# Tuning a minibinder against glycine cleavage system H protein

The target, glycine cleavage system H protein: MTTYYTAEHEWIRVEGDVGTVGITKFAAEKLGDVVFVELPDAGKKVKKEGDMAVVESVKAASDVYAPVSGDVVEANASIVDDPATVNADPEGGGWFVKLKLLNAGELSGLMDKAAYDKFCAEQ

The starting binder, 77 residues long: SLSPAEDAERKYKIARSLRTMAKIQERMAGRRAEFRALQKEQTPASKARMLEIERILRNYYAAYQFFEQRVADLEAL

Predicted structure:
């Protein structure tokens, strides 16, 4: 089980051919209180860096992009009903979707935790 | 007074907020329908779900009020 990060502050945690996707603590803190989340339906196909979800906070609206291409196999209904979970547990219970990976090779372009932490420090 | 670019951004934010409010209303309608169906069952599980739906509806109503106020503020510019 390995976690990767994007420059757009998405994380993907991979186990086998399934990746769980969300936004990082850095992104959730920068957004402020999340009040609305829109997630794709199961069965939707997403492309790496393509539109995947919408998050709206008291400060801003943000598009959330797919870290890799894949098929949406599950969307987290609990954050749709209770968006504050994204702030409270962004890298755990605040997950957005599970993707069945189309091309695991796309992970090689993403950051690991150490690289992501360095990227955030430079922001 | 707003520049053309600032006015376009204002209008975009209004339109986006109105779409979000409509989605929230649709979600609330679904949860109210779920609540009414559960009222017929009278089990511990259905009662527990009804309490959770009440919490969810309070969250949606607060979010709706937030976007409603944002639209009003933007319309006043």
């Amino acid at each position: 089980m390995t976690t990767y990060y994007t420059a757009e502050h998405e994380w993907i945690r991979v186990e086998g051919d399934v990746g769980t996707v969300g936004i990082t603590k850095f992104a959730a803190e920068k957004l402020g209180d999340v009040v609305f989340v829109e997630l794709p339906d199961a069965g939707k196909k997403v492309k790496k860096e393509g539109d995947m979800a919408v998050v709206e906070s008291v400060k801003a609206a943000s598009d959330v992009y797919a870290p890799v291409s894949g098929d949406v196999v599950e969307a987290n209904a609990s954050i749709v009903d209770d968006p504050a979970t994204v702030n409270a547990d962004p890298e755990g219970g605040g997950w957005f979707v599970k993707l069945k990976l189309l091309n695991a090779g796309e992970l090689s372009g993403l950051m690991d935790k150490a690289a992501y932490d360095k990227f955030c420090a430079e922001q | 007074s707003l520049s053309p670019a600032e006015d376009a951004e204002r209008k975009y934010k209004i339109a986006r907020s109105l779409r979000t409010m409509a989605k929230i209303q649709e979600r609330m309608a679904g949860r109210r329908a779920e609540f009414r169906a559960l009222q017929k069952e009278q089990t511990p599980a259905s009662k527990a779900r009804m309490l959770e739906i009440e919490r969810i509806l309070r969250n949606y109503y607060a979010a709706y009020q937030f976007f409603e106020q944002r639209v009003a503020d933007l319309e006043a510019l």

The target site combines exposed hydrophobic side chains (V35, F36, V58, V80) with acidic ones (E38, E56, D81, D82). Two binder helices cover it, with helix 1 lying across target F36 and helix 2 running from target D82 toward V58.

All structures and outcomes here come from computer prediction, and no binding has been measured. Each step makes two mutations in the incumbent, the best binder so far, so neither alone can take the credit or blame.

## K23V and R27F

What happens when two basic residues on helix 1 turn hydrophobic?

The modelled interface deteriorates sharply. V23 still touches target F36, and F27 lies against target F36 and V80. However, K23's salt bridge to target E38 and R27's hydrogen bond to the target V37 backbone both vanish, and nonpolar contact apparently fails to compensate.

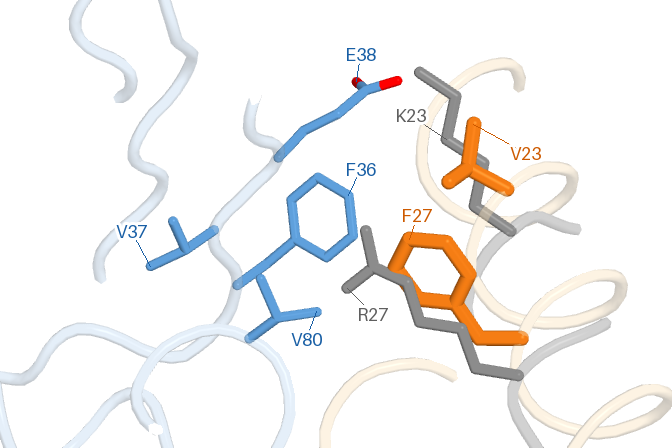
K23V and R27F beside target F36, V37, E38 and V80, with old side chains gray, new ones orange and target residues blue. In every panel, a dashed line is a polar contact in that particular model; some don't hold up in repeat predictions, and the text doesn't count them.

## R31I and R55H

Can isoleucine and histidine replace an arginine on each helix?

The variant scores below the incumbent. R31 forms a salt bridge with target D81, and R55 with target D82. I31 finds no lasting partner, while the shorter, mostly neutral H55 only grazes D82. This acidic patch seems to favor long, positive side chains.

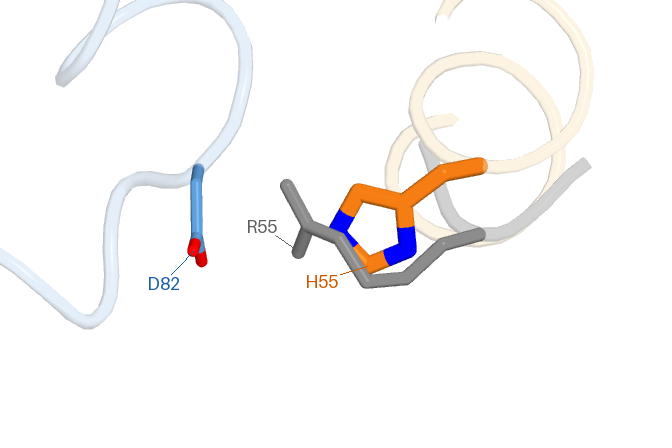
R55H near target D82.

## A63V and F66K

How does helix 2 take a larger residue at 63 and a charge at 66?

It scores far below the incumbent. V63 gains packing against target V35, but K66 keeps only target V58 of the two valines F66 covers. Binder F67 also leaves target F36, and R55 loses its salt bridge. A charge probably suits this nonpolar patch poorly.

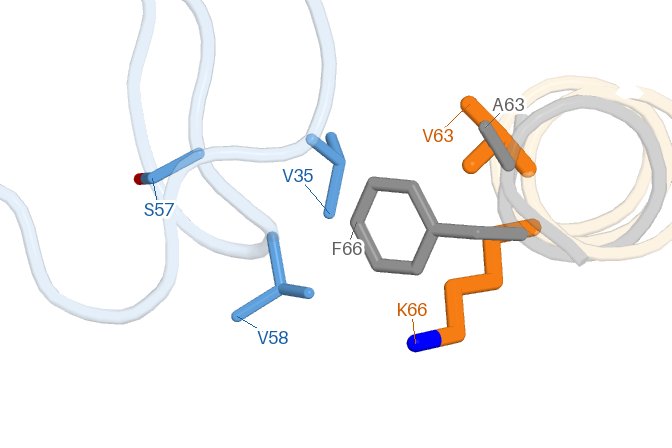
A63V and F66K with target V35, S57 and V58.

## T20I and F66V

What follows from removing a hydroxyl on helix 1 and a ring on helix 2?

The modelled interface improves, and this variant becomes the incumbent. I20 gives up threonine's hydrogen bond to target E56 but still rests against target F36 and E56. V66 touches only target V58, while binder A63 settles against target V35 and R16 gains a salt bridge to target D63. The smaller residue at 66 may let the helices seat better.

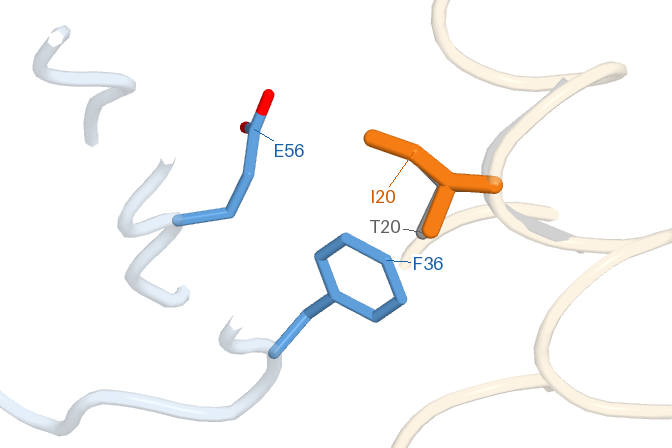
T20I next to target F36 and E56.

## R27W and F67M

Is it useful to add a ring at 27 and remove one at 67?

The design scores above the incumbent and replaces it, so both mutations carry forward. W27 loses arginine's backbone hydrogen bond but covers target F36 and V80, plausibly a good fit for its broad ring. M67 retains only target E56, releasing V35 and F36. Binder V66 now reaches target V35, and N59 hydrogen-bonds to the target D81 backbone, although Y60 loses its bond to the target V80 backbone.

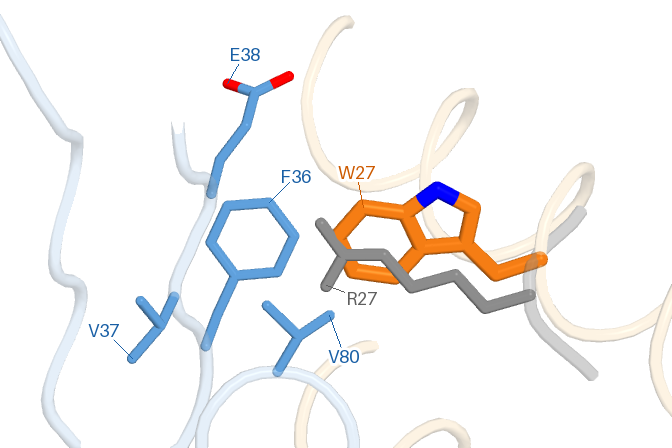
R27W among target F36, V37, E38 and V80.

## R31Y and A48E

How do a tyrosine on helix 1 and a glutamate on helix 2 fare?

They score well below the incumbent. Y31 reduces the salt bridge with target D81 to a hydrogen bond, and E48 makes no steady contact. Binder Y60 loses its bond to D81, while binder E52 ends up near that acid, where it is likely repelled.

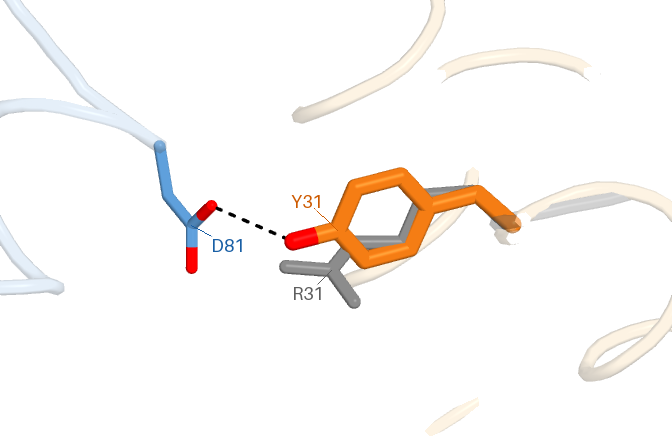
R31Y beside target D81.

## I56T and R70Q

Does helix 2 accept two neutral, polar substitutes?

The modelled interface deteriorates severely, with no reliable placement of the binder. In the incumbent, I56 leans on target D81, while R70 pairs with target E56 and hydrogen-bonds to the target S57 backbone. Threonine offers less packing surface and glutamine has no charge, so both ends may loosen.

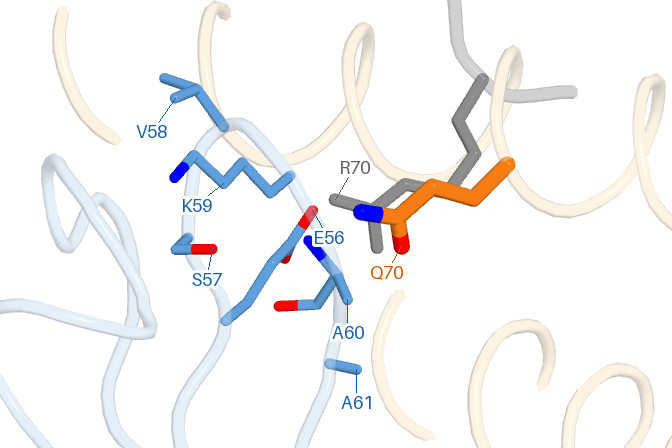
R70Q by the target stretch from E56 to A61.

## R16F and W27I

What if helix 1 takes phenylalanine at 16 and isoleucine at 27?

The result scores far below the incumbent, and its docking is uncertain. Phenylalanine cannot reproduce R16's salt bridges to target E56 and D63. Isoleucine is presumably too small to span target F36 and V80 as W27 does.

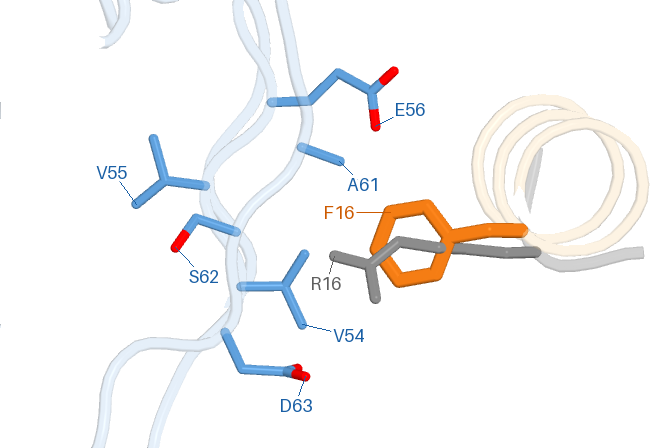
R16F near target E56, A61, S62 and D63.

## N59H and M67T

Can histidine and threonine serve at these helix 2 positions?

The modelled interface deteriorates badly, leaving no trustworthy arrangement to inspect. Histidine may not match the geometry of N59's bond to the target D81 backbone, and threonine may fall short of target E56, which M67 reaches.

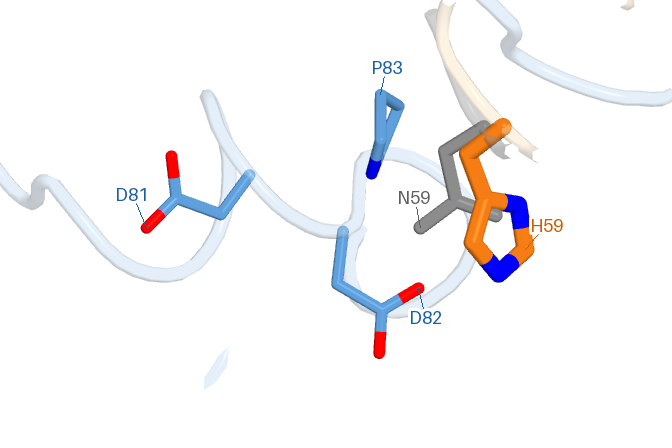
N59H, overlaid on the incumbent's pose, with target D81, D82 and P83.

## V66M and R70K

Are two chemically conservative changes on helix 2 harmless?

This pair scores far below the incumbent. Yet M66 still meets target V35 and V58, and K70 keeps both the salt bridge to target E56 and the bond to the S57 backbone. Binder R16 even adds a bond to the target V55 backbone. The contacts do not explain the drop.

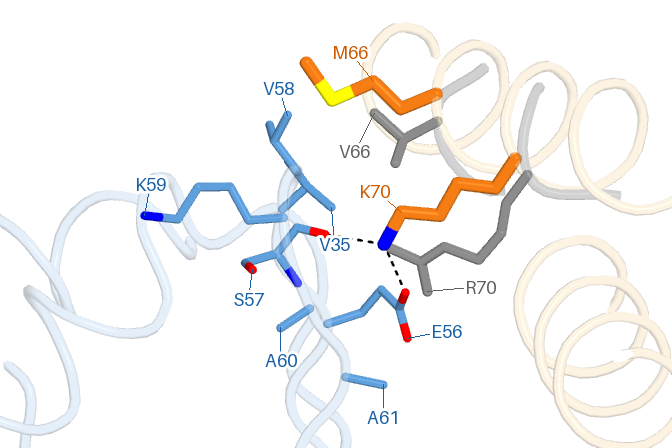
V66M and R70K with target V35, E56, S57 and V58.

## N59V and Y60R

What comes of placing valine and arginine side by side on helix 2?

The modelled interface deteriorates. R60 turns tyrosine's hydrogen bond with target D81 into a salt bridge, and V59 packs against target P83. But N59's backbone bond disappears and binder V66 leaves target V35. The extra charge may add little where R31 already pairs with D81.

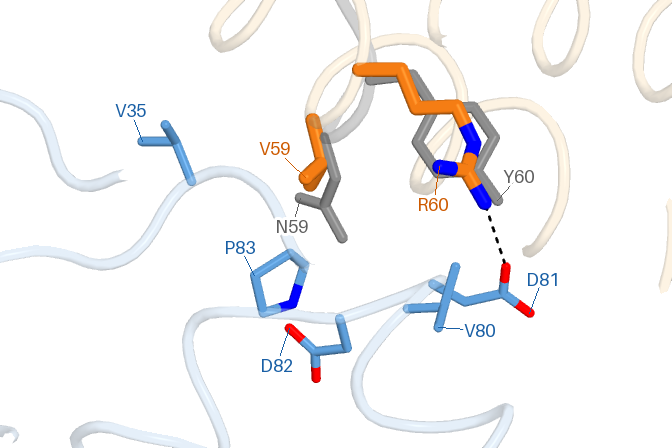
N59V and Y60R around target V80, D81, D82 and P83.

## K23R and I56F

Does a larger side chain on each helix help?

The variant scores a long way below the incumbent. Where K23 only brushes target F36 and E38, R23 packs against the first and forms a salt bridge with the second. F56 contacts target D81, as I56 does. These apparent gains leave the loss unexplained.

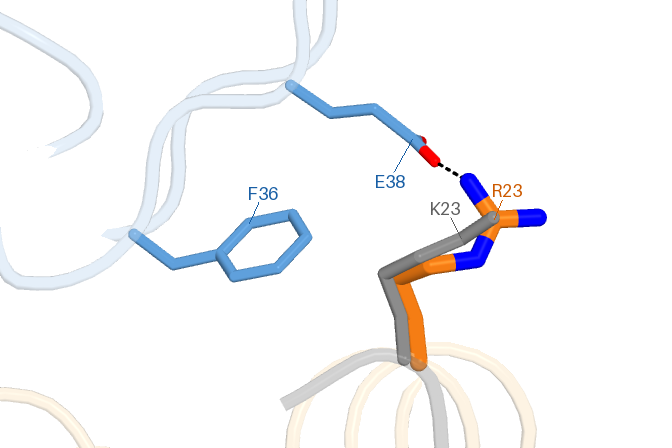
K23R facing target F36 and E38.

## R55E and R70Y

What happens when helix 2 trades two arginines for an acid and a ring?

The modelled interface deteriorates greatly, and the binder shifts. E55 loses contact with target D82, as expected of like charges. Y70 rests on target V58 and K59, abandoning E56 and S57. Binder R16 finds new backbone partners but loses target D63, while R19 parts from target E38 and I20 from target F36.

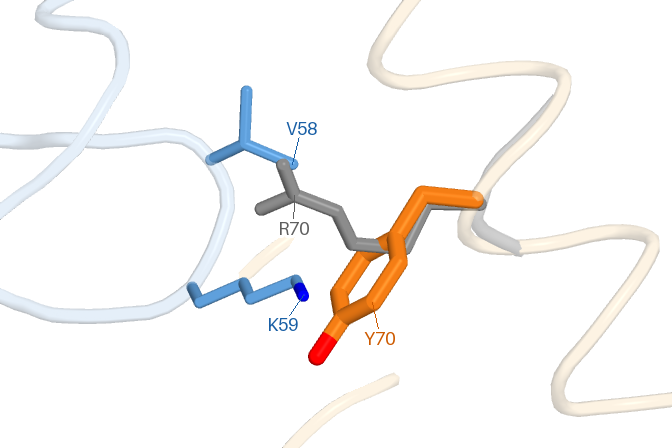
R70Y with target V58 and K59, the old binder overlaid on the new pose.

## I20W and M67Y

Is there a place for large aromatics at 20 and 67?

The design scores far below the incumbent and has no dependable binding mode. I20 and M67 both sit against target E56, with I20 also on target F36. Enlarging both at once may overcrowd that spot.

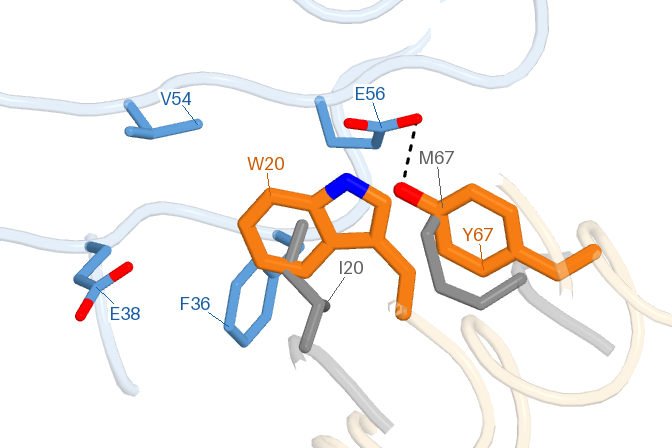
I20W and M67Y near target F36, E38, V54 and E56.

## W27F and R70K

How does a smaller ring at 27 combine with lysine at 70?

The combination scores below the incumbent. F27 still covers target F36 and V80, and K70 keeps arginine's partners while adding a bond to the target A60 backbone. The contacts show no clear cause, though phenylalanine buries less surface and lysine offers fewer hydrogen-bond donors.

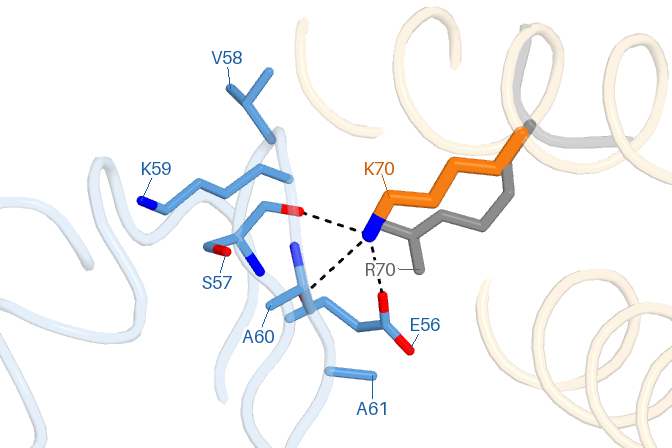
R70K alongside target E56, S57 and A60.

## R55W and R70Y

Can two aromatics stand in for arginines on helix 2?

The modelled interface deteriorates drastically, and no convincing complex emerges. Neither ring can restore the salt bridges from R55 to target D82 and from R70 to target E56, which probably help hold the helix in place.

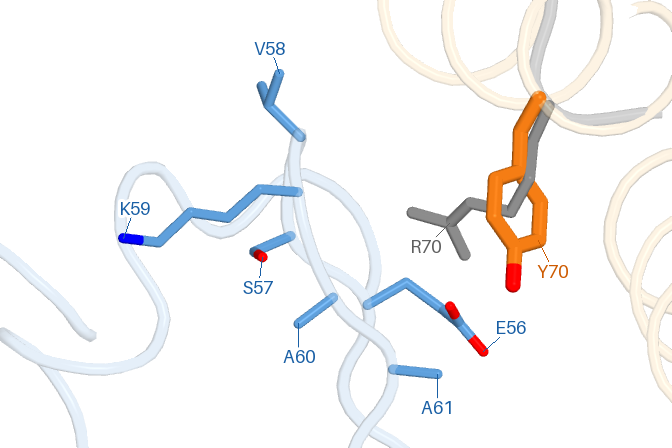
R70Y, overlaid on the incumbent's pose, by target E56 through A61.

## The resulting design

The best design carries T20I, R27W, F66V and F67M. It scores far above the start, and its interface is predicted with confidence.

Its sequence: SLSPAEDAERKYKIARSLRIMAKIQEWMAGRRAEFRALQKEQTPASKARMLEIERILRNYYAAYQVMEQRVADLEAL

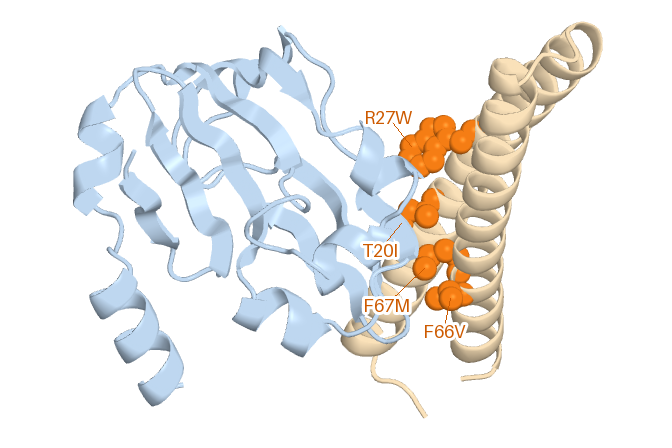
The final complex, with the target pale blue, the binder pale orange and side chains that differ from the start as orange spheres.

## What this target wants

The predictions favor a hydrophobic center. Binder I20, I24 and the broad ring of W27 cover target F36, with W27 extending to V80. Small nonpolar residues at binder 63 and 66 meet target V35 and V58, and flexible M67 lies against target E56.

Around that center, they favor arginines facing the target's acids: R16 with E56 and D63, R19 with E38, R31 with D81, R55 with D82 and R70 with E56. Binder I56, N59 and Y60 add packing and hydrogen bonds at target D81.

Although the mutations come in pairs, the pattern argues against replacing arginine at 16, 31, 55 or 70, even with lysine at 70. It also discourages shrinking W27, lengthening or charging residue 66, enlarging 20 and 67 together, and bringing acids near target D81 and D82. Extra contacts alone do not ensure better predicted binding.